The starting design is a 121-residue nanobody that sits against a loop and a neighbouring helix of its target, a Kazal-like domain-containing protein from Nematostella vectensis. All structures and outcomes here are computed rather than measured, and may not reflect real binding.

Target sequence: MPITDSSSNSPCATKVCTSPPHSVCKPVGGVPKCVCPSSCPSFRAVKCGSDGVLYDNQCKMEQAACVKNMTITETPRKSCTG

Starting nanobody: QVQLQESGGGLVQAGGSLRLSCAASGRTISTDFLGWYRQAPGKERELVATITREGGAYYADSVRGRFTIARDNAKNTVYLQMNSLNPEDTAVYYCNAERGGRDYYTSEHYWGQGTQVTVSS

The two are predicted to dock like this:
């Protein structure tokens, strides 16, 4: 039987993910790994990131920060028109 | 298919609190994004709060710090704790479960019937 989730006696029970930003622990082959969120809710509440990118919502901005392994903070919308 | 049923709405004085509940049946919602939306008369339905399957919560600016979304996967239920209510919070509140998709239009959305919240001054 494969080990299938982190909600019980999984390898992630004691793992705290601090890098990349916004990463979550997921068992990969039975080993705790910090992975980026694979999906976000679809609501639209546009955020301008400090990287100059418009994101559909804060979850998407945090996902991007994780994937890029960088801090992205909200900035005024005008910073993203450019 | 999932059926969503809200409860906990009602009439409350400004400054008061209410707790909304939304019970799901027909399937488990443990892998869904869950949310609360509201619609006041003559206005478009707007996001109030949403929560990921991992428990990350996102709030509309107008409710941040006053409302708290929580999920209880064991009870197949999502909650909205509403504190410091004001008359502008008056609306029908709808529970939402969102499954799949890359954007709003490709995701499956399931809605409850709504529960009225009325905040009097």
């Amino acid at each position: 039987m494969p080990i299938t989730d982190s909600s019980s006696n999984s390898p992630c029970a004691t793992k705290v993910c601090t890098s990349p930003p916004h990463s979550v622990c997921k068992p990969v082959g039975g080993v705790p790994k910090c992975v980026c969120p694979s999906s976000c809710p679809s609501f639209r509440a546009v955020k301008c990131g400090s990287d100059g990118v418009l994101y559909d919502n804060q979850c998407k901005m945090e996902q991007a920060a994780c994937v890029k392994n960088m801090t992205i903070t909200e900035t005024p919308r005008k910073s993203c028109t450019g | 298919q999932v059926q969503l049923q809200e409860s906990g709405g009602g009439l409350v004085q400004a400054g008061g609190s209410l707790r909304l509940s939304c019970a799901a049946s027909g399937r488990t919602i443990s892998t869904d994004f869950l949310g609360w939306y509201r619609q006041a008369p003559g206005k478009e339905r707007e996001l109030v709060a949403t929560i990921t399957r991992e428990g990350g919560a996102y709030y509309a600016d107008s409710v941040r710090g006053r409302f708290t979304i929580a999920r209880d996967n064991a009870k197949n239920t999502v909650y909205l704790q509403m504190n410091s209510l004001n008359p502008e919070d008056t609306a029908v509140y709808y529970c939402n479960a969102e499954r799949g998709g890359r954007d709003y239009y490709t995701s499956e959305h399931y809605w409850g019937q709504g529960t009225q919240v009325t905040v009097s001054s």

Numbering runs sequentially along each chain and follows no antibody scheme. The binder's Phe33, in CDR1, lies across target loop residues Ser39, Cys40 and Pro41. Thr50 in CDR2 meets target Pro41 and Phe43, and framework Leu47 also touches that phenylalanine. Tyr58 in CDR2 reaches from the loop to the helix, while Glu98 in CDR3 hydrogen-bonds to target Ser42. Each mutant is made from the running best, which begins as this design.

The first mutant combines F33M and Y58P. Phe33 covers target Ser39 through Pro41, while Tyr58 rests against target Phe43, Gln58, Cys59 and Glu62 and hydrogen-bonds to the glutamate. Predicted binding goes down sharply, and the nanobody can no longer be placed with confidence. Both aromatic rings are gone, and proline may distort the backbone, but the effects cannot be separated here.

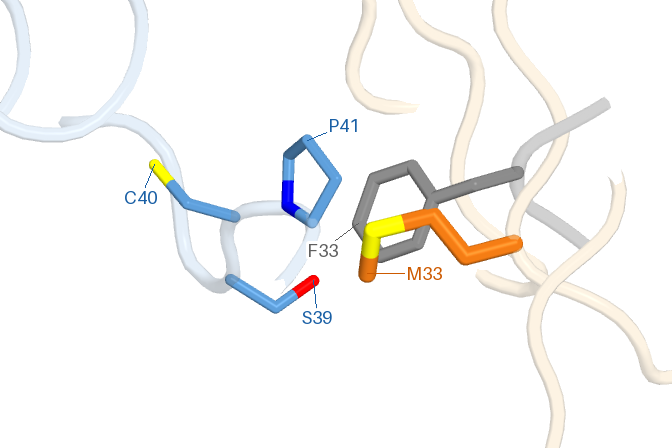
F33M beside target Ser39, Cys40 and Pro41, with the old side chain gray, the new one orange and target residues blue. Each close-up shows one of several predicted models, with close polar atoms joined by dashes; the text follows the consensus of the predictions, so the two can differ.

T28S alters a CDR1 threonine that has no stable contact with the target. It is worth a look because it leaves predicted binding about where it is. Serine makes no lasting contact either, so the missing methyl group probably has no job at the interface. The starting design remains the running best.

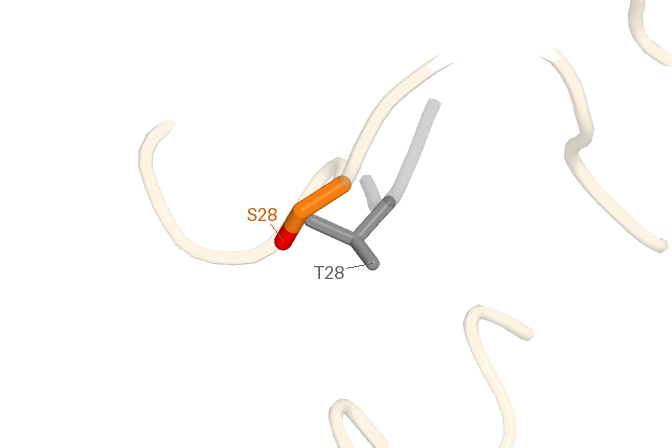
T28S, with no target residue near enough to be drawn.

F33L and R53Q come together, replacing the ring over target Ser39 through Pro41 and a CDR2 arginine that grazes Ser39. This mutant is expected to bind less avidly than the running best. No reliable pose emerges. Leucine may cover the loop less well than a flat ring, although either substitution could be responsible.

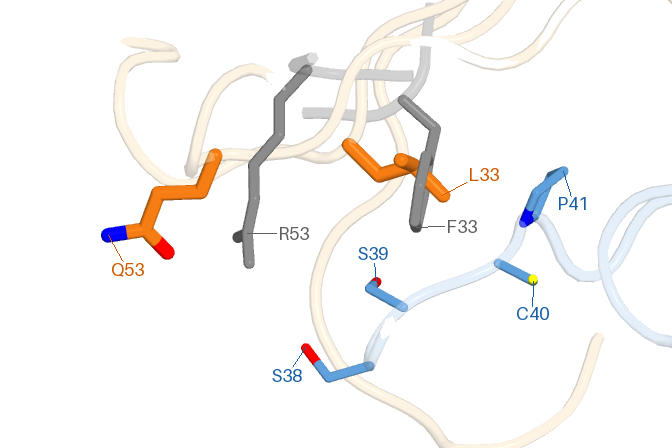
F33L and R53Q with target Ser38, Ser39, Cys40 and Pro41.

Y58H puts histidine in place of the tyrosine that spans target Phe43 and the helix. Once it is made, the nanobody is predicted to bind much more loosely, with no dependable placement. Histidine is aromatic and can form hydrogen bonds, but it may be too short to touch target Phe43 while reaching Glu62.

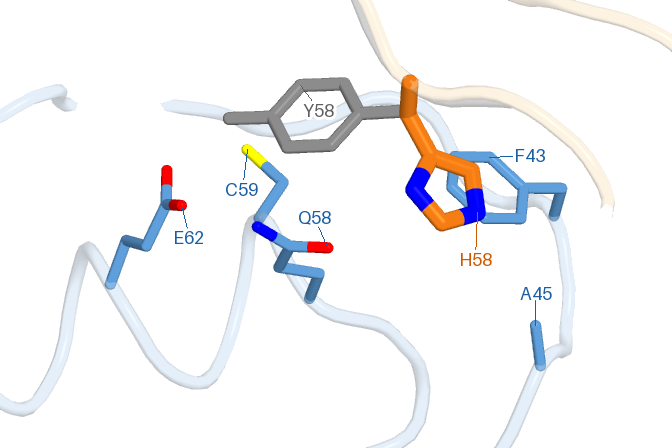
Y58H laid onto the earlier pose, with target Phe43, Ala45, Gln58, Cys59 and Glu62.

Y104F removes the hydroxyl from a CDR3 tyrosine that only brushes target Ser42. Modelled engagement of the target persists essentially unchanged. Phenylalanine makes the same glancing contact, suggesting that the hydroxyl contributes little, and the substitution is not kept.

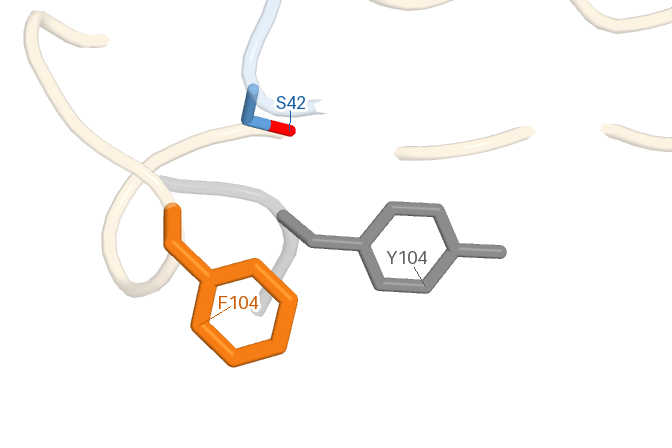
Y104F beside target Ser42.

Y58L offers a branched aliphatic side chain where tyrosine meets target Phe43, Gln58, Cys59 and Glu62. Under this substitution, the interface is predicted to become far weaker, and the pose is uncertain. Hydrophobicity alone seems insufficient, as leucine has neither a broad ring nor a hydrogen-bonding tip.

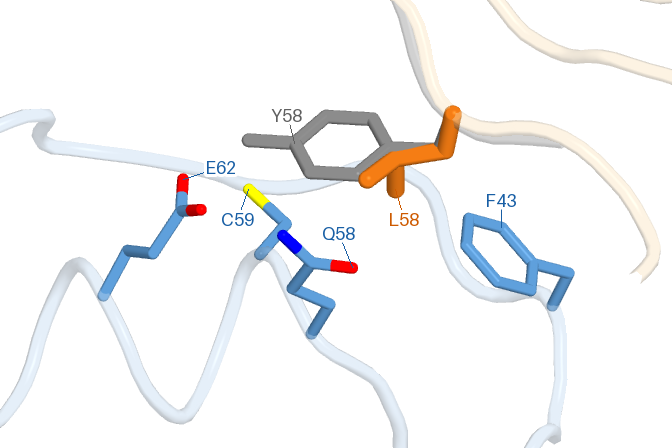
Y58L laid onto the earlier pose, with target Phe43, Gln58, Cys59 and Glu62.

E98I replaces the glutamate that lies against target Pro41 and Ser42 and hydrogen-bonds to the serine's backbone and side chain. Computed binding goes down steeply, leaving no trustworthy pose. A carboxylate can accept hydrogen bonds from both an amide and a hydroxyl, and isoleucine probably leaves those target groups without a partner.

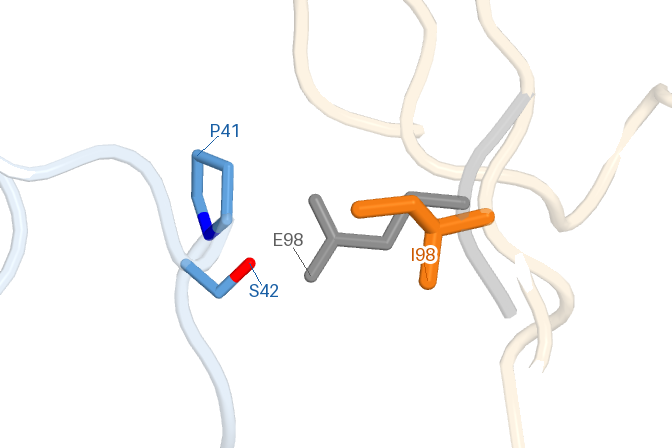
E98I laid onto the earlier pose, with target Pro41 and Ser42.

T28S returns alongside G100K in CDR3. Neither original residue is in steady contact with the target. The pair deserves a look because it improves predicted binding, and it becomes the running best. The pose shifts, and Lys100 now leans on target Ser39 and hydrogen-bonds to the backbone of Cys40. Ser28 still makes no stable contact and is neutral alone, so lysine is the likely source of the gain. Its long chain can carry a donor to an exposed backbone carbonyl.

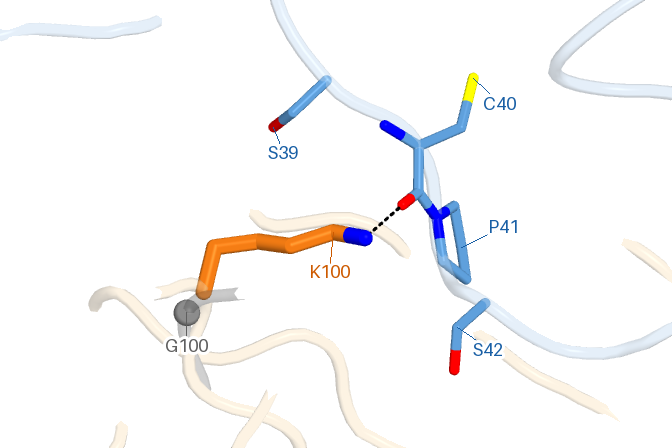
G100K with target Ser39, Cys40, Pro41 and Ser42.

On this background, F33I exchanges the ring over target Ser39, Cys40 and Pro41 for a branched side chain. The mutant is expected to bind less avidly than the running best. Ile33 touches the same residues, but the pose moves and binder Glu54 gains hydrogen bonds to target Ser38. These contacts do not explain the loss, though isoleucine may fit the loop less closely.

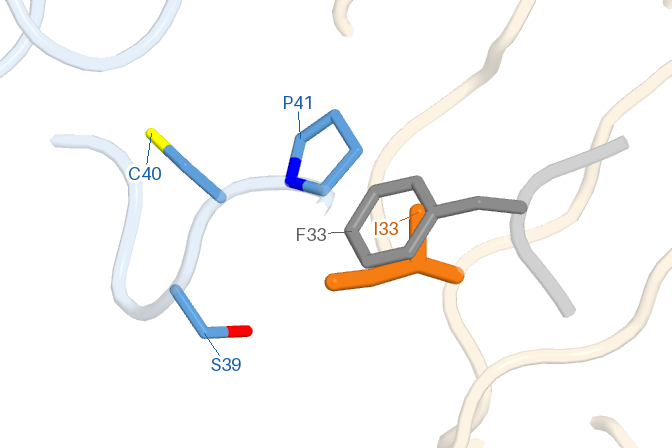
F33I with target Ser39, Cys40 and Pro41.

F33Y with K100G adds a hydroxyl to that same ring and removes the lysine that contacts target Ser39 and Cys40. With both in place, the nanobody is predicted to bind far more loosely and has no well-defined pose. Losing lysine presumably undoes the earlier gain. Since earlier designs hold a pose with Gly100, the added hydroxyl probably hurts as well.

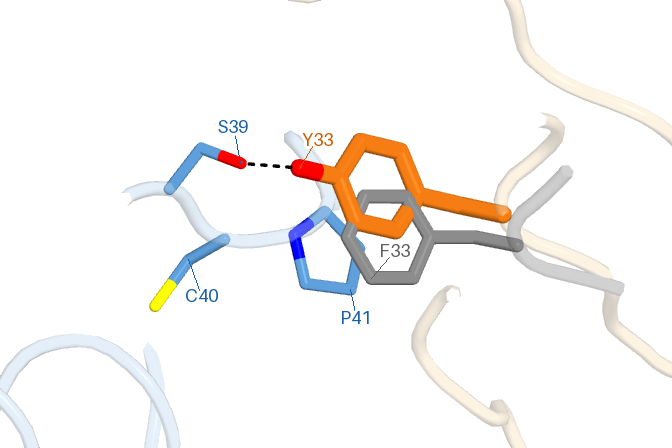
F33Y with target Ser39, Cys40 and Pro41.

Y58R places a positive charge where tyrosine touches target Phe43 and hydrogen-bonds to Glu62. Predicted engagement wanes greatly, and no convincing placement remains. Arginine could in principle pair with the glutamate, but its flexible chain probably cannot reproduce the packing of the ring.

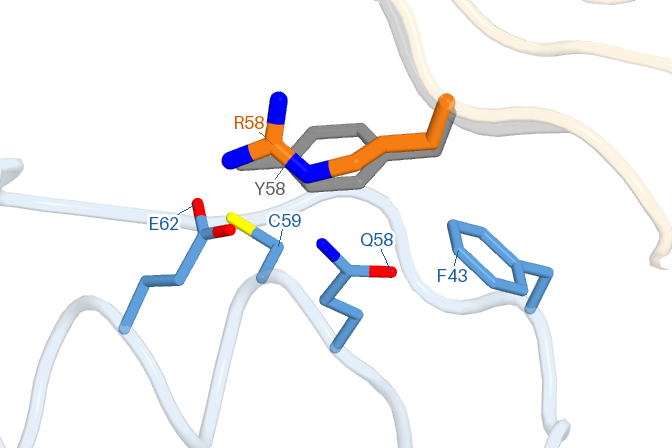
Y58R laid onto the earlier pose, with target Phe43, Gln58, Cys59 and Glu62.

Y58W enlarges the aromatic side chain lying between target Phe43 and the helix. Under this substitution, the modelled interface becomes much weaker, and the binder's position is unresolved. The site seems to select for shape, since tryptophan is wider than tyrosine and carries its donor in a different place.

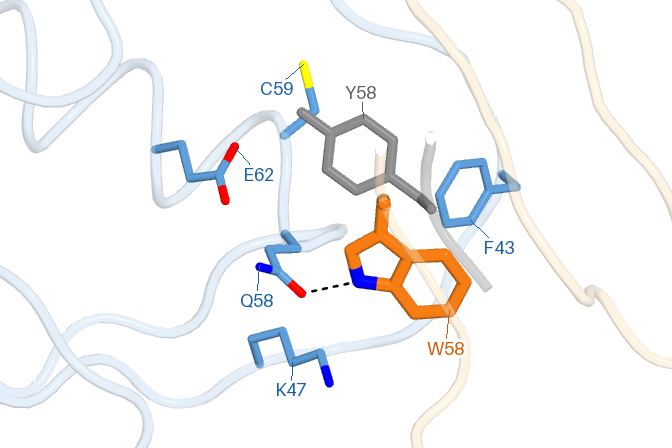
Y58W with target Phe43, Lys47, Gln58, Cys59 and Glu62.

E98Y puts tyrosine in place of the glutamate that holds target Ser42 and touches Pro41. Predicted binding goes a long way down, with no reliable pose to inspect. Tyrosine's hydroxyl, on the end of a bulky ring, apparently cannot stand in for the carboxylate any more than isoleucine can.

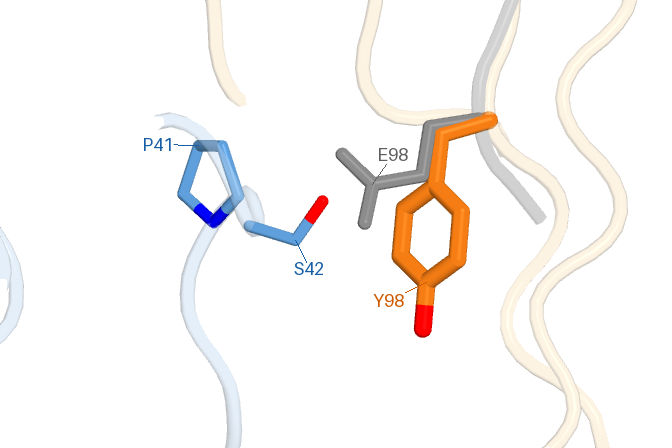
E98Y laid onto the earlier pose, with target Pro41 and Ser42.

K100L swaps in leucine for the lysine that meets target Ser39 and the Cys40 backbone. The substitution is instructive because it impairs predicted binding. Leu100 finds no lasting contact, and binder Thr50 loses touch with target Pro41. Together with the glycine result, this suggests that the position needs reach and a polar tip more than bulk.

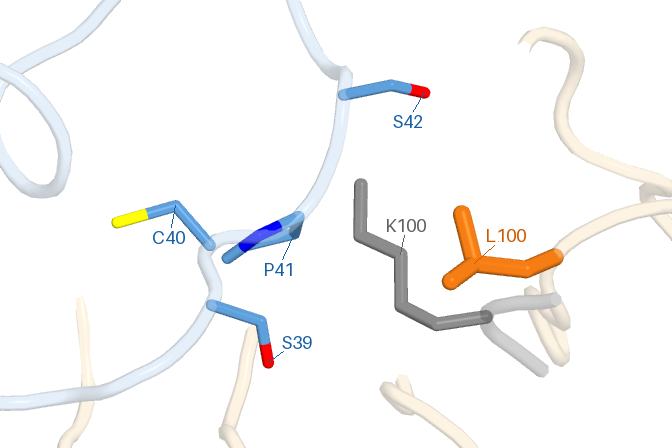
K100L with target Ser39, Cys40, Pro41 and Ser42.

Y58F removes only the hydroxyl with which the binder's tyrosine bonds to target Glu62. This mutant is expected to bind less avidly than the running best, though the drop is milder than for the other replacements here. Phe58 stays against the helix but loses the hydrogen bond and its contact with target Phe43. Binder Thr50 and Lys100 stop packing against target Pro41 and Ser39 respectively, and a new salt bridge from binder Glu54 to target Lys26 does not compensate. The ring probably supplies the fit, with the hydroxyl fixing its position.

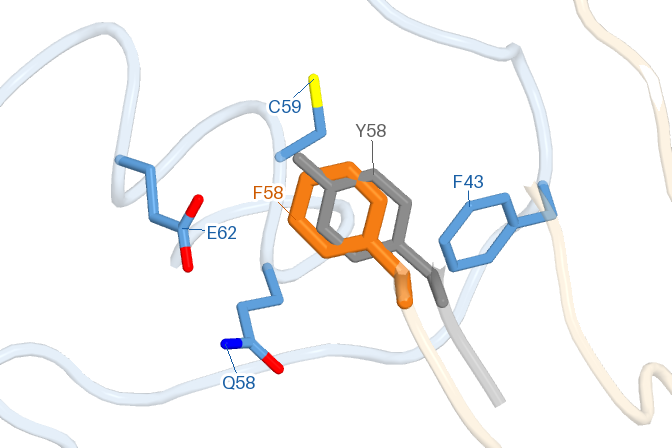
Y58F with target Phe43, Gln58, Cys59 and Glu62.

T50V trades a hydroxyl for a methyl on the residue facing target Pro41 and Phe43. Once this is done, the nanobody is predicted to bind more tightly, and the mutant becomes the running best. Val50 keeps the same partners, while binder Tyr58 loses its packing against target Glu62 but retains the hydrogen bond. Valine has nearly the shape of threonine, so the gain plausibly comes from matching a nonpolar patch with a nonpolar side chain.

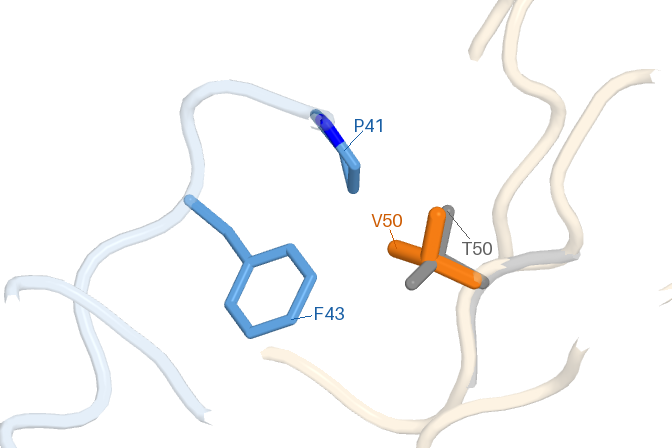
T50V with target Pro41 and Phe43.

F33N puts a small amide where the ring covers target Ser39, Cys40 and Pro41. Computed engagement wanes sharply. Asn33 hydrogen-bonds to the Ser39 backbone and packs only against Pro41, while binder Thr52 and Tyr104 pick up contacts with target Pro41 and Ser38 respectively. The new hydrogen bond seems a poor exchange for broad nonpolar coverage.

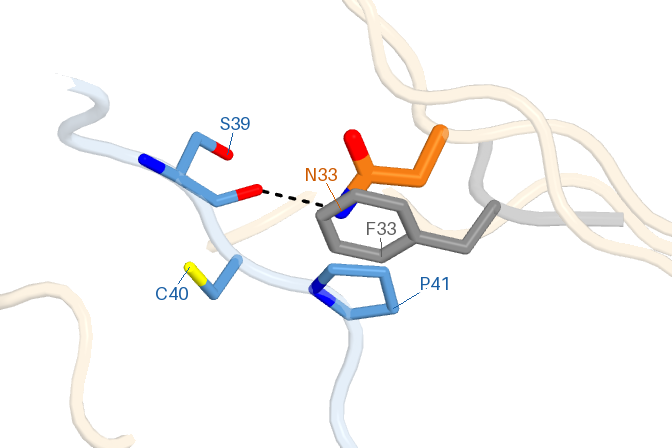
F33N with target Ser39, Cys40 and Pro41.

G56V adds a side chain to a CDR2 position with no stable target contact. Under this substitution, the interface is predicted to become stronger, and the mutant takes over as the running best. Val56 only skims Val24, on a target strand, while binder Tyr58 regains its packing against target Glu62. So light a touch hardly explains the gain, and valine may also steady CDR2 by replacing a flexible glycine.

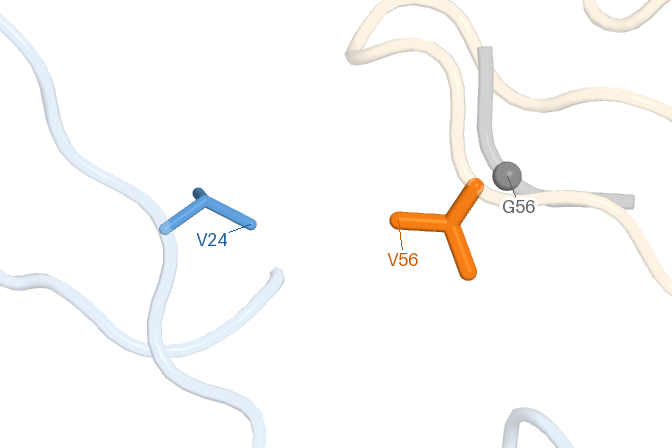
G56V beside target Val24.

F33I is tried again with Val50 and Val56 present, and with Phe33 still lying over target Ser39 through Pro41. Predicted binding goes down, this time by a large margin. Ile33 keeps target Cys40 and Pro41 but loses Ser39. Binder Arg53 loses a hydrogen bond to that serine, Lys100 stops packing against it, and Tyr58 parts from target Phe43. Binder Glu54 does gain a hydrogen bond to target Ser38. The spread of losses suggests that the ring helps seat the loop for its neighbours.

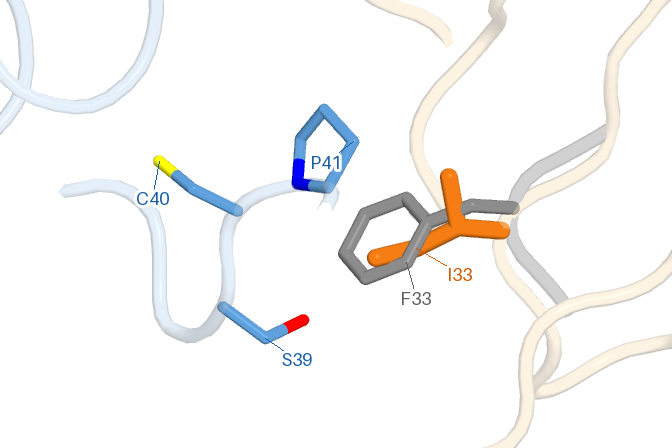
F33I in the later background, with target Ser39, Cys40 and Pro41.

The best design overall is the G56V mutant, which carries T28S, T50V, G56V and G100K. It is predicted to bind far better than the start, although its modelled interface is only moderately confident.

Final nanobody: QVQLQESGGGLVQAGGSLRLSCAASGRSISTDFLGWYRQAPGKERELVAVITREGVAYYADSVRGRFTIARDNAKNTVYLQMNSLNPEDTAVYYCNAERKGRDYYTSEHYWGQGTQVTVSS

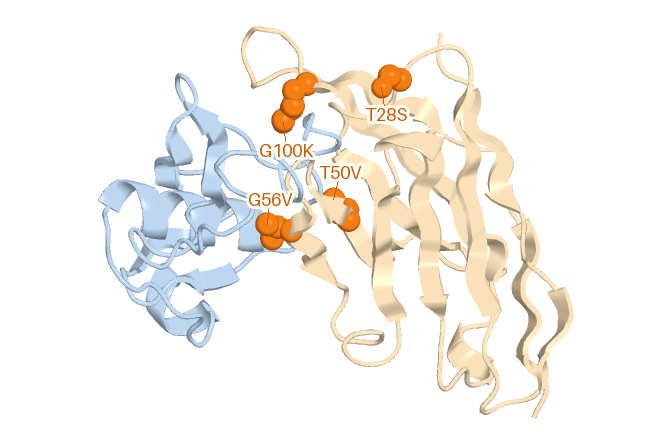
The whole final complex, with the target pale blue, the binder pale orange and side chains that differ from the start as orange spheres.

The predictions favor a binder that covers the target's loop from Ser39 to Phe43 while reaching the adjacent helix. On the binder, that means a phenylalanine ring at 33 over target Ser39 through Pro41, and tyrosine at 58, with both ring and hydroxyl, between target Phe43 and Glu62. The loop's polar groups are best met by glutamate at 98, for target Ser42, and a long donor such as lysine at 100, for the target's Cys40 backbone. Small, nonpolar valine is preferred at 50, against target Pro41 and Phe43, and at 56.

Around this core, binder Leu47 and Thr52 touch target Phe43 and Pro41, Arg53 and Tyr104 meet target Ser39, His109 bonds to target Ser42, and Glu54 pairs with target Lys26, though their individual importance is not established. Conservative substitutions at binder positions 28 and 104 make little predicted difference. The predictions disfavor replacing Phe33, Tyr58 or Glu98, even with close relatives in the case of the aromatics, and giving up the polar reach of Lys100.